The target was a SET domain-containing protein from the Parcubacteria group, possibly a single domain of it, with the sequence: MSGIIIKKSKINKTGVFADKNFKKGETVLKWKPKQILTKKEISTLPESEKHYVYNSGPNEYVLQNTPERYVNHSCEPNTKVINKSDIAIRDIKKGEEITSDYSTDNATMHFKCNCDNKNCKKDI

The starting binder was an antibody Fv with these heavy-chain and light-chain sequences: VH: QVQLQESGPGLVAPSQSLSITCTVSGFSLTKNAVNWVRQPPGKGLEWLGMIDFYGGTNYNSALKSRLSISKDNSKSQVFLKMNSLHTDDTARYYCARDSYKGMDYWGQGTTLTVSS VL: DIVLTQSPASLSASVGETVTITCRASGNVGDQLAWYQQKQGKSPQLLVYSASSLADGVPSRFSGSGSGTQYSLKINSLQPEDFGSYYCQHDYTFVETFGGGTKLEIK

A model of the two together, with the target as the first chain:
């Protein structure tokens, strides 16, 4: 996990944090996917694992792994998901929590947003 | 049924290159990652690397300068290449299907002997 | 890289005994720890994934446990077919590693 660290988050129990500076456009983390699942196969997962499913195409879902599964949501994120990677959308300083906008990143999880951002959607 | 089968040269001289092919059936290389693992005679398992379903690769840190993993999805084949062979590379080489449940299917392995 | 240290390196036990094999990680592996069994001359076989989940077809006398950096495989009431080598493995980081192995021999 080069350039990132997993630790306790204010947004959720666990989060991903920058362990170095990142420039806009830099790859912050690359996903480590092992398997694509169908919608039917998702139903056989433990409930806790169903939260980590990312829709990658028609009837194709990636079960996220560490570290990508611990990237928390923010309505004002510092990354976006491109080609199974979290890409900086602005400069990120060491110590910042890495976040993405789940509503635009094809996450299948629905939740109440706990970020303190001014333009927070609250429901995603 | 899911099956993996390795095929390789058997015997190779030092300083040459290794090329091993893993032929898979019963699943698609576009759905599962595949790992390469080796086992020197009388020793434990050593992870070499993997190729995921979109073609991304990760490698053993000590060996990454000498390793290359690639695949041909249409032929259901995964390829392991290792350059600059040394006698310490003598081992049984396995490919294994990866899943969220771990490496759930393994090939029989193929033996590589590096000897002059 | 995360180093997995297995203990003991070898173990002798009788049929019917209960044994425990441990795996210590040099860093947190987030319960992404698996156990593999390898019988002599055979390919490894998955026993446990996600620290404590049994793979399909694995007898209930096997159990995995642990969290963080400390993990164990327990085999209750050993059977003749349980003798062989056991390896822990993690996939928590991009570089995956195996433990050094534990050889379980009949006493």
């Amino acid at each position: 996990m080069s350039g990132i660290i997993i630790k306790k988050s204010k947004i959720n129990k666990t989060g991903v944090f920058a362990d170095k500076n990142f420039k806009k456009g830099e790859t912050v983390l690359k996903w480590k996917p092992k398997q694509i699942l169908t919608k039917k196969e998702i139903s056989t997962l433990p409930e806790s694992e169903k939260h980590y499913v990312y829709n990658s195409g028609p009837n194709e879902y990636v079960l996220q792994n560490t570290p990508e599964r611990y990237v928390n949501h923010s309505c004002e994120p510092n990354t976006k998901v491109i080609n199974k990677s979290d890409i900086a959308i602005r400069d990120i300083k060491k110590g910042e929590e890495i976040t993405s906008d789940y509503s635009t990143d094809n996450a299948t999880m629905h939740f109440k947003c706990n970020c303190d951002n001014k333009n927070c959607k609250k429901d995603i | 049924q899911v099956q993996l089968q390795e095929s390789g040269p058997g015997l190779v001289a030092p300083s040459q290159s290794l090329s091993i092919t893993c032929t898979v059936s019963g699943f698609s290389l576009t759905k599962n990652a595949v790992n390469w693992v080796r086992q020197p005679p009388g020793k434990g398992l050593e992870w070499l690397g993997m190729i995921d379903f979109y073609g991304g690769t990760n490698y053993n840190s000590a060996l990454k300068s000498r390793l290359s993993i690639s695949k041909d999805n249409s032929k259901s084949q995964v390829f392991l290449k290792m350059n600059s062979l040394h006698t310490d590379d003598t081992a049984r080489y396995y490919c294994a299907r990866d899943s969220y449940k771990g490496m759930d299917y393994w090939g029989q392995g193929t033996t590589l002997t590096v000897s002059s | 890289d995360i180093v997995l240290t297995q203990s003991p390196a070898s173990l002798s036990a009788s049929v019917g005994e209960t044994v425990t094999i441990t795996c210590r990680a040099s860093g947190n592996v987030g319960d992404q720890l698996a156990w593999y069994q390898q019988k002599q001359g055979k390919s490894p076989q998955l026993l446990v994934y996600s620290a404590s989940s049994l793979a399909d077809g694995v007898p209930s006398r096997f159990s995995g446990s642990g969290s963080g950096t400390q993990y164990s495989l327990k085999i209750n009431s050993l059977q003749p077919e349980d003798f062989g080598s056991y390896y822990c493995q993690h996939d928590y980081t991009f570089v995956e590693t195996f433990g050094g192995g534990t050889k379980l021999e009949i006493k």

Residues are numbered sequentially along each chain, and those never given a chain label belong to the target. All structures and outcomes were computed rather than measured, so every statement about binding is a prediction.

The site centred on target residues Lys32 to Ile36, which run from a loop into a strand. Heavy-chain Asp98 and light-chain Asp91 and Glu96 formed salt bridges with Lys34, and light-chain Glu96 also paired with Lys32. Heavy-chain Lys31, Ala33 and Tyr100 hydrogen-bonded to the backbone of this segment, while heavy-chain Phe53 lay against it. Each mutant was compared with the reference, the best design up to that point.

Heavy-chain Ser99Asn, in CDR-H3, was predicted to destabilize the starting complex strongly. The serine had only grazed Lys34 and Gln35, and the mutant could not be placed reliably on the target. Such slight contacts did not explain so large an effect.

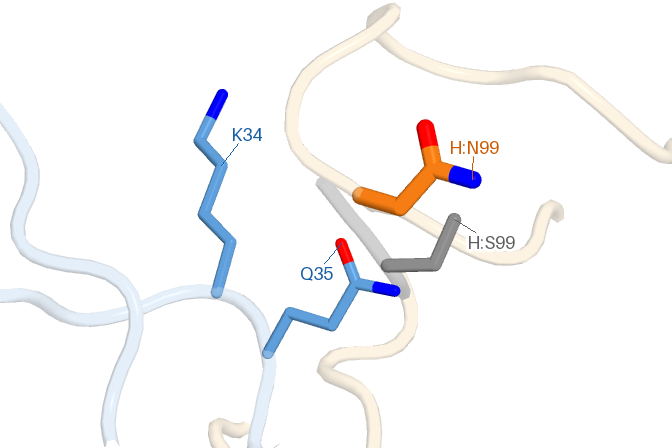
Heavy-chain Ser99Asn beside Lys34 and Gln35, with the old side chain in gray, the new one in orange and target residues in blue. Dashes in these pictures mark polar contacts in a single prediction; the discussion ignores those that don't recur across predictions.

Light-chain Tyr92Phe, in CDR-L3, left predicted stability essentially unchanged. The phenylalanine still rested on Thr66 and also reached Ile6, suggesting that the hydroxyl was dispensable. The starting design remained the reference.

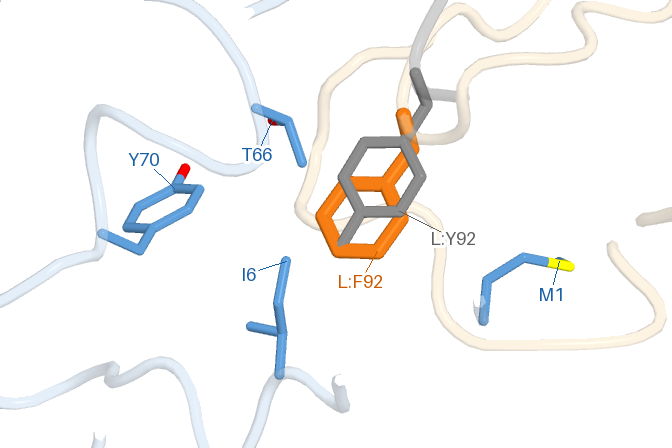
Light-chain Tyr92Phe with target residues Met1, Ile6, Thr66 and Tyr70.

Combining heavy-chain Lys31Ala with light-chain Asp91Glu was predicted to destabilize the complex severely, and no dependable binding mode emerged. The lysine, in CDR-H1, had formed a salt bridge with Glu41, which alanine cannot do. The aspartate, in CDR-L3, had paired with Lys34, and glutamate extends that charge by one methylene. Either substitution could have been responsible.

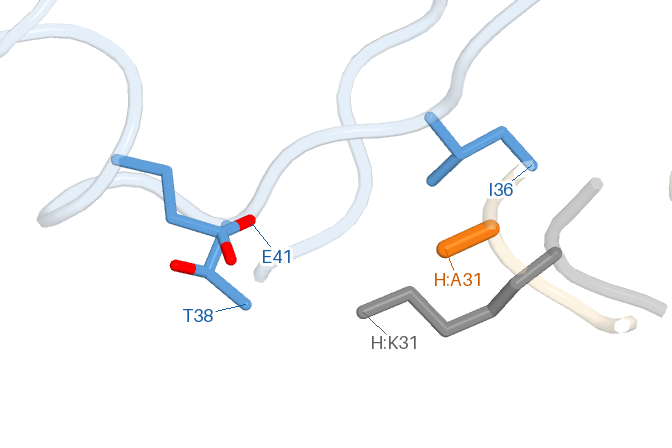
Heavy-chain Lys31Ala with target residues Ile36, Thr38 and Glu41.

For light-chain Glu96Trp, in CDR-L3, the prediction was a large destabilization, with an uncertain pose. The glutamate had bridged Lys32 and Lys34, and a bulky, neutral indole was probably a poor partner for two positive charges.

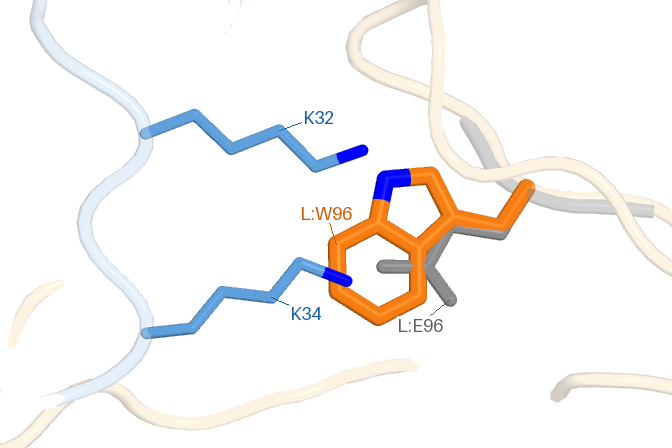
Light-chain Glu96Trp, laid onto the earlier design's pose, with target residues Lys32 and Lys34.

Heavy-chain Lys31Met was predicted to destabilize the complex and gave no trustworthy pose. Methionine approximates the length of lysine but lacks its charge, so the lost pairing with Glu41 was a likely cause.

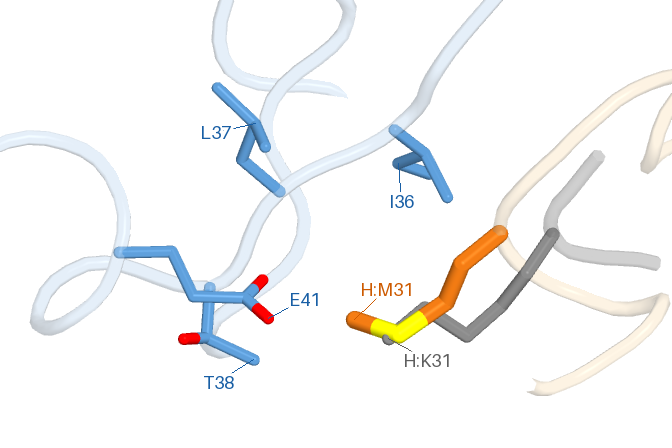
Heavy-chain Lys31Met with target residues Ile36, Leu37, Thr38 and Glu41.

A steep fall in predicted stability accompanied heavy-chain Tyr100Arg/light-chain Glu96Ser, whose orientation was unresolved. The tyrosine, in CDR-H3, had lain against Leu45 and Leu63 and hydrogen-bonded to the Gln35 backbone. The pair replaced this ring with a cation and removed an acid facing two target lysines, both plausibly costly.

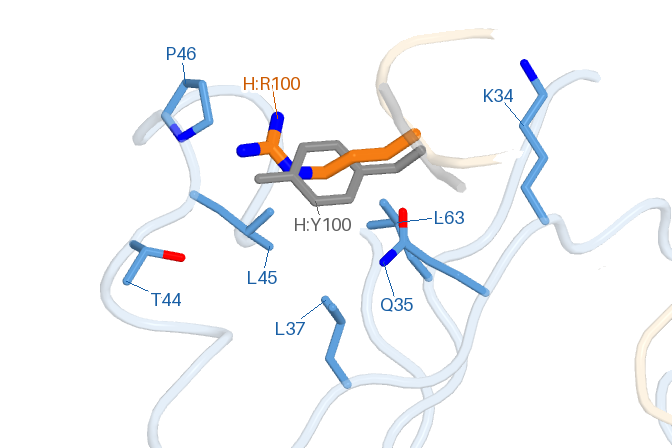
Heavy-chain Tyr100Arg with target residues including Gln35, Leu45 and Leu63.

Heavy-chain Asp98Tyr, in CDR-H3, was predicted to stabilize the complex and became the reference. The aspartate's salt bridge with Lys34 gave way to glancing contacts with Lys34 and Asn65. Heavy-chain Lys31 gained packing on Ile36 and heavy-chain Tyr100 on Lys34, but heavy-chain Ala33 lost its backbone bond and packing with Lys34, and heavy-chain Phe53 left Val62. This mixed exchange did not clearly account for the gain.

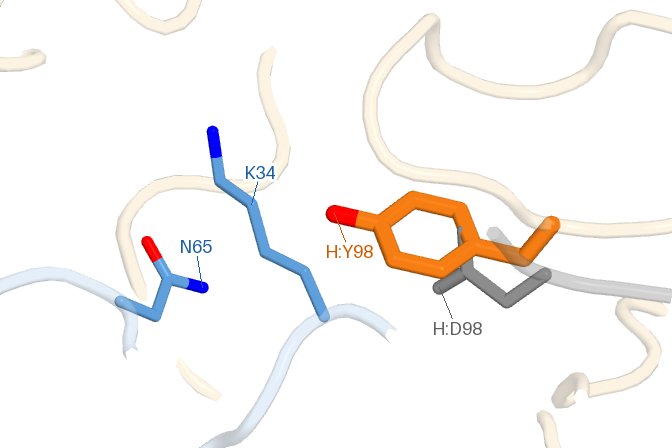
Heavy-chain Asp98Tyr with target residues Lys34 and Asn65.

On this background, heavy-chain Tyr100Asp was predicted to destabilize the complex greatly and could not be positioned with confidence. The ring had covered Lys34, Leu45, Pro46 and Leu63, a largely nonpolar surface that a short carboxylate presumably could not fill.

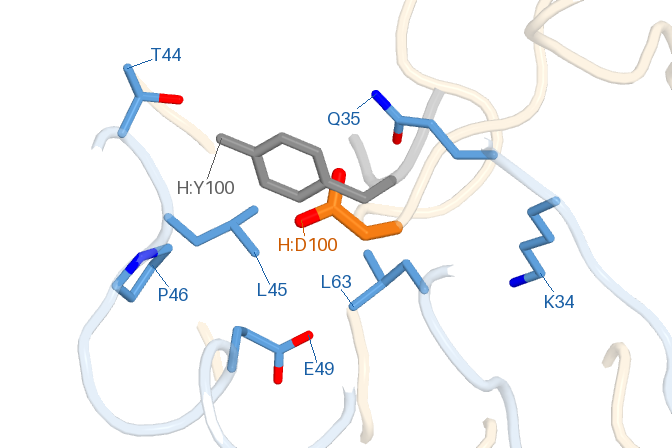
Heavy-chain Tyr100Asp with target residues including Lys34, Leu45, Pro46 and Leu63.

Heavy-chain Ser99Asp made no appreciable difference to predicted stability and was not retained. Both side chains merely brushed Gln35, so the added charge apparently found no partner.

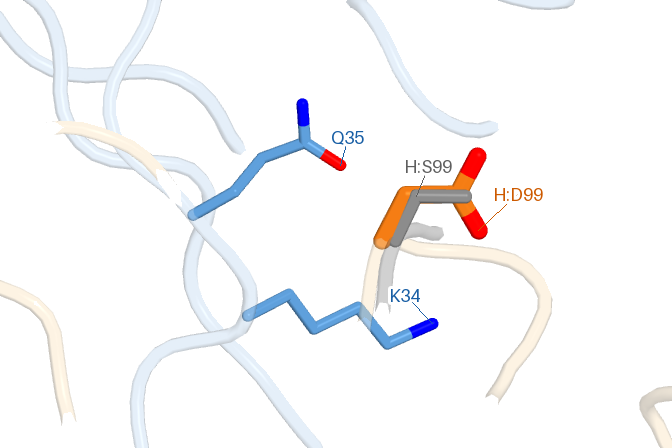
Heavy-chain Ser99Asp with target residues Lys34 and Gln35.

The heavy-chain pair Phe53Leu/Tyr100Asp was predicted to be strongly destabilizing, again without a reliable pose. The phenylalanine, in CDR-H2, had spanned Pro33 to Ile36. Because heavy-chain Tyr100Asp had already been very unfavorable alone, little could be inferred about the leucine.

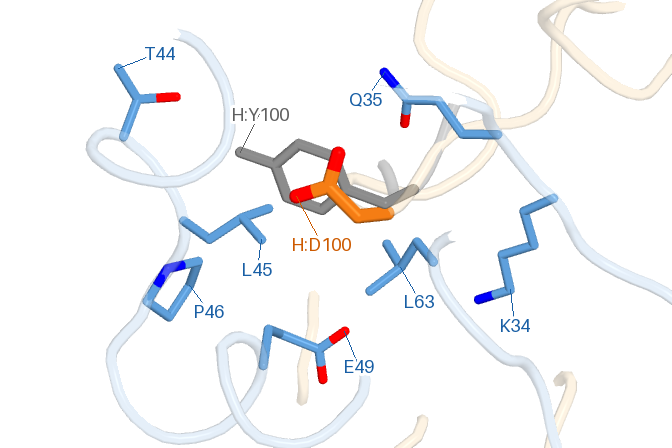
Heavy-chain Tyr100Asp, from the double mutant, with target residues including Leu45, Pro46 and Leu63.

With heavy-chain Phe53Trp, the complex was predicted to be far less stable, and its arrangement was uncertain. The larger ring system may have been too bulky to lie along Pro33 to Ile36 as phenylalanine had.

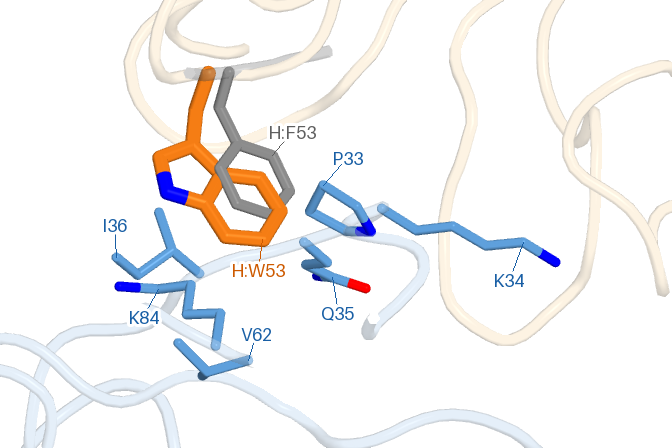
Heavy-chain Phe53Trp with target residues Pro33 to Ile36, Val62 and Lys84.

Heavy-chain Ser99Tyr/light-chain Glu96Ile was also predicted to destabilize the complex sharply, and no convincing pose was found. It put a large ring where serine had skimmed Gln35 and removed the glutamate's salt bridge with Lys32. The result matched the other losses of that acid, although the tyrosine may have contributed.

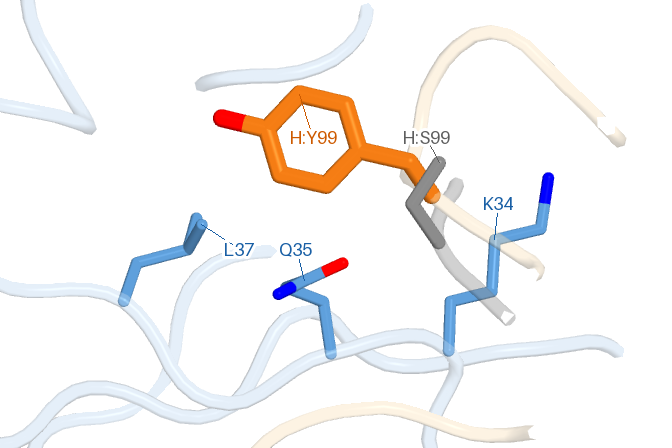
Heavy-chain Ser99Tyr with target residues Lys34, Gln35 and Leu37.

For heavy-chain Phe53Tyr/Tyr100Leu, the predicted destabilization was large. The new tyrosine kept the phenylalanine's contacts, whereas the leucine touched Gln35 and Leu63 but lost Lys34, Leu45, Pro46 and the bond to the Gln35 backbone. Restored bonds to Lys34 from heavy-chain Ala33 and light-chain Asp91 did not compensate. The contacts pointed to the leucine, but neither substitution was tested alone.

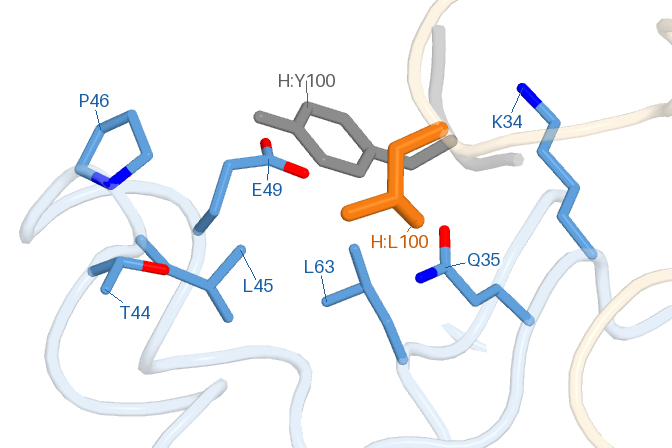
Heavy-chain Tyr100Leu with target residues including Gln35, Leu45, Pro46 and Leu63.

Heavy-chain Phe53Asn was predicted to be about neutral, and the reference was kept. Of the ring's partners, asparagine retained only Ile36, while heavy-chain Tyr98 gained a hydrogen bond to Asn65 and light-chain Phe94 reached Pro67. A ring therefore seemed unnecessary here.

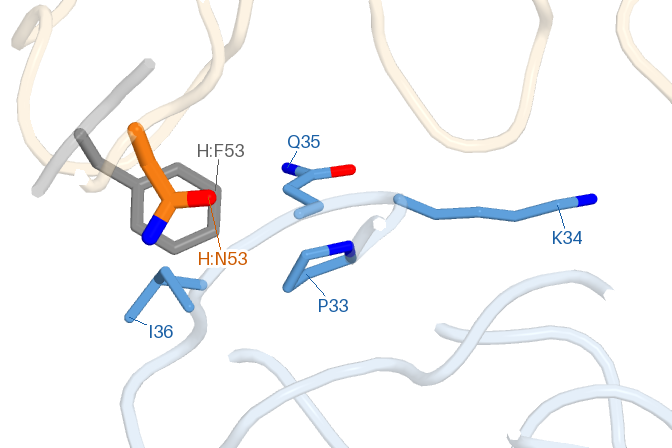
Heavy-chain Phe53Asn with target residues Pro33, Lys34, Gln35 and Ile36.

Heavy-chain Asn32Ser, in CDR-H1, was predicted to destabilize the complex. The asparagine had grazed Gln35, and the serine grazed Lys34 as well. Heavy-chain Ala33 and light-chain Asp91 regained their bonds to Lys34, but heavy-chain Lys31 lost its salt bridge with Glu41 and heavy-chain Tyr100 its packing on Lys34. The asparagine may have helped to position the neighbouring heavy-chain lysine.

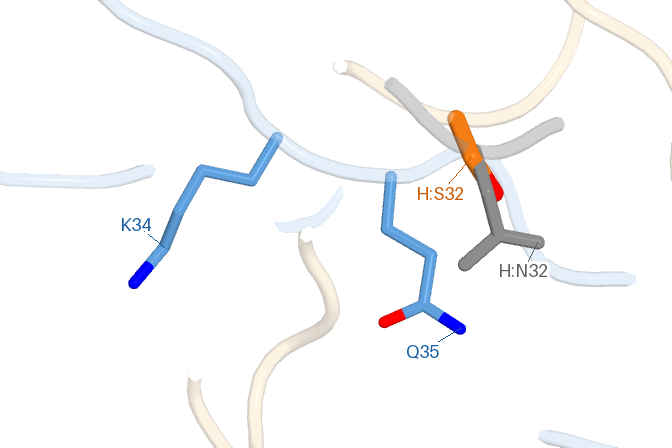
Heavy-chain Asn32Ser with target residues Lys34 and Gln35.

Heavy-chain Phe53Val was predicted to stabilize the complex and was carried forward with heavy-chain Tyr98. Valine kept the packing on Pro33, Gln35 and Ile36, gave up Lys34 and added a backbone-to-backbone hydrogen bond with Pro33. Heavy-chain Ala33 recovered its bond and packing with Lys34, and heavy-chain Asp52 met Lys32. The compact side chain probably let the two backbones approach more closely. This seemingly outweighed the lost hydrogen bonds from light-chain Gln32 to Asn65 and light-chain Asp91 to Lys32, and the lost contact between heavy-chain Tyr100 and Lys34.

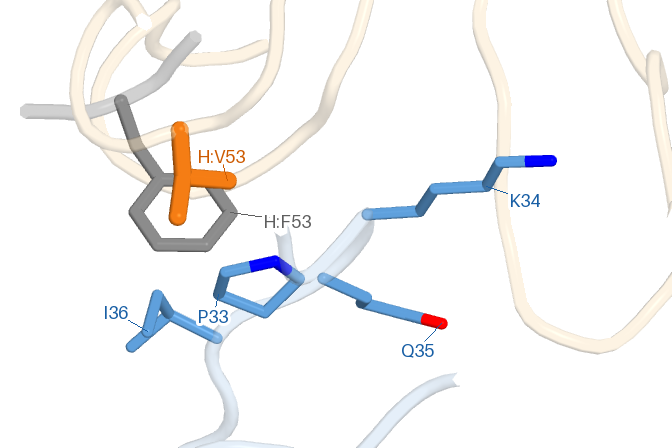
Heavy-chain Phe53Val with target residues Pro33, Lys34, Gln35 and Ile36.

Heavy-chain Tyr98Asp/Ser99Asn was predicted to stabilize the complex further and became the reference. The tyrosine had only packed on Lys34, whereas the restored aspartate also formed a salt bridge, and the asparagine lay against Gln35, which serine had scarcely reached. Their contributions could not be separated. This design differed from the very unfavorable first mutant only by heavy-chain Phe53Val, so the effect of the asparagine evidently depended on its background.

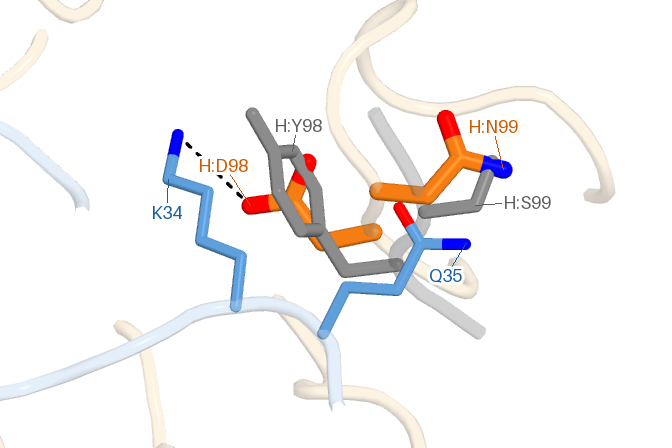
Heavy-chain Tyr98Asp/Ser99Asn with target residues Lys34 and Gln35.

This mutant was the best overall, with a confidently modelled interface and much greater predicted stability than the starting complex. Its net substitutions were heavy-chain Phe53Val and Ser99Asn, and its sequences were: VH: QVQLQESGPGLVAPSQSLSITCTVSGFSLTKNAVNWVRQPPGKGLEWLGMIDVYGGTNYNSALKSRLSISKDNSKSQVFLKMNSLHTDDTARYYCARDNYKGMDYWGQGTTLTVSS VL: DIVLTQSPASLSASVGETVTITCRASGNVGDQLAWYQQKQGKSPQLLVYSASSLADGVPSRFSGSGSGTQYSLKINSLQPEDFGSYYCQHDYTFVETFGGGTKLEIK

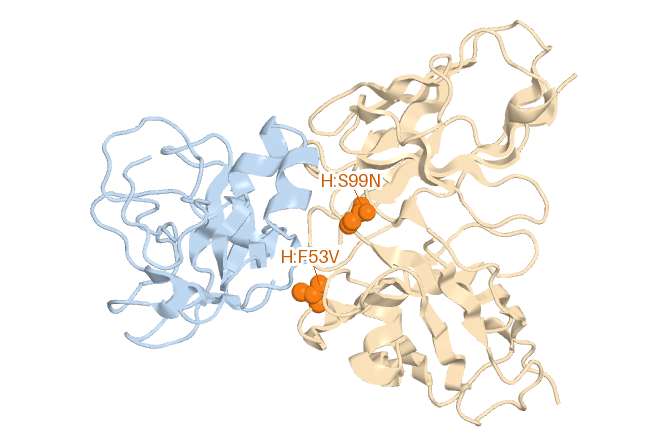
The whole final complex, with the target in pale blue, the binder in pale orange and side chains that differ from the start as orange spheres.

Taken together, the predictions favored a binder that hydrogen-bonds along the target backbone from Lys32 to Ile36 and complements the nearby charges. They favored lysine at heavy-chain position 31, facing Glu41, with asparagine beside it at 32. Lys34 was finally met by three acids, heavy-chain Asp98 and light-chain Asp91 and Glu96, although tyrosine at heavy-chain 98 had been preferred in the starting background. Tyrosine was favored at heavy-chain 100, over Leu45, Pro46 and Leu63, and compact valine at heavy-chain 53, against Pro33 and Ile36. Asparagine at heavy-chain 99 was favored only in the design that also had this valine and heavy-chain Asp98, while light-chain 92 accepted either tyrosine or phenylalanine. The predictions argued against removing the charge from heavy-chain Lys31 or light-chain Glu96, replacing heavy-chain Tyr100, or placing tryptophan at heavy-chain 53.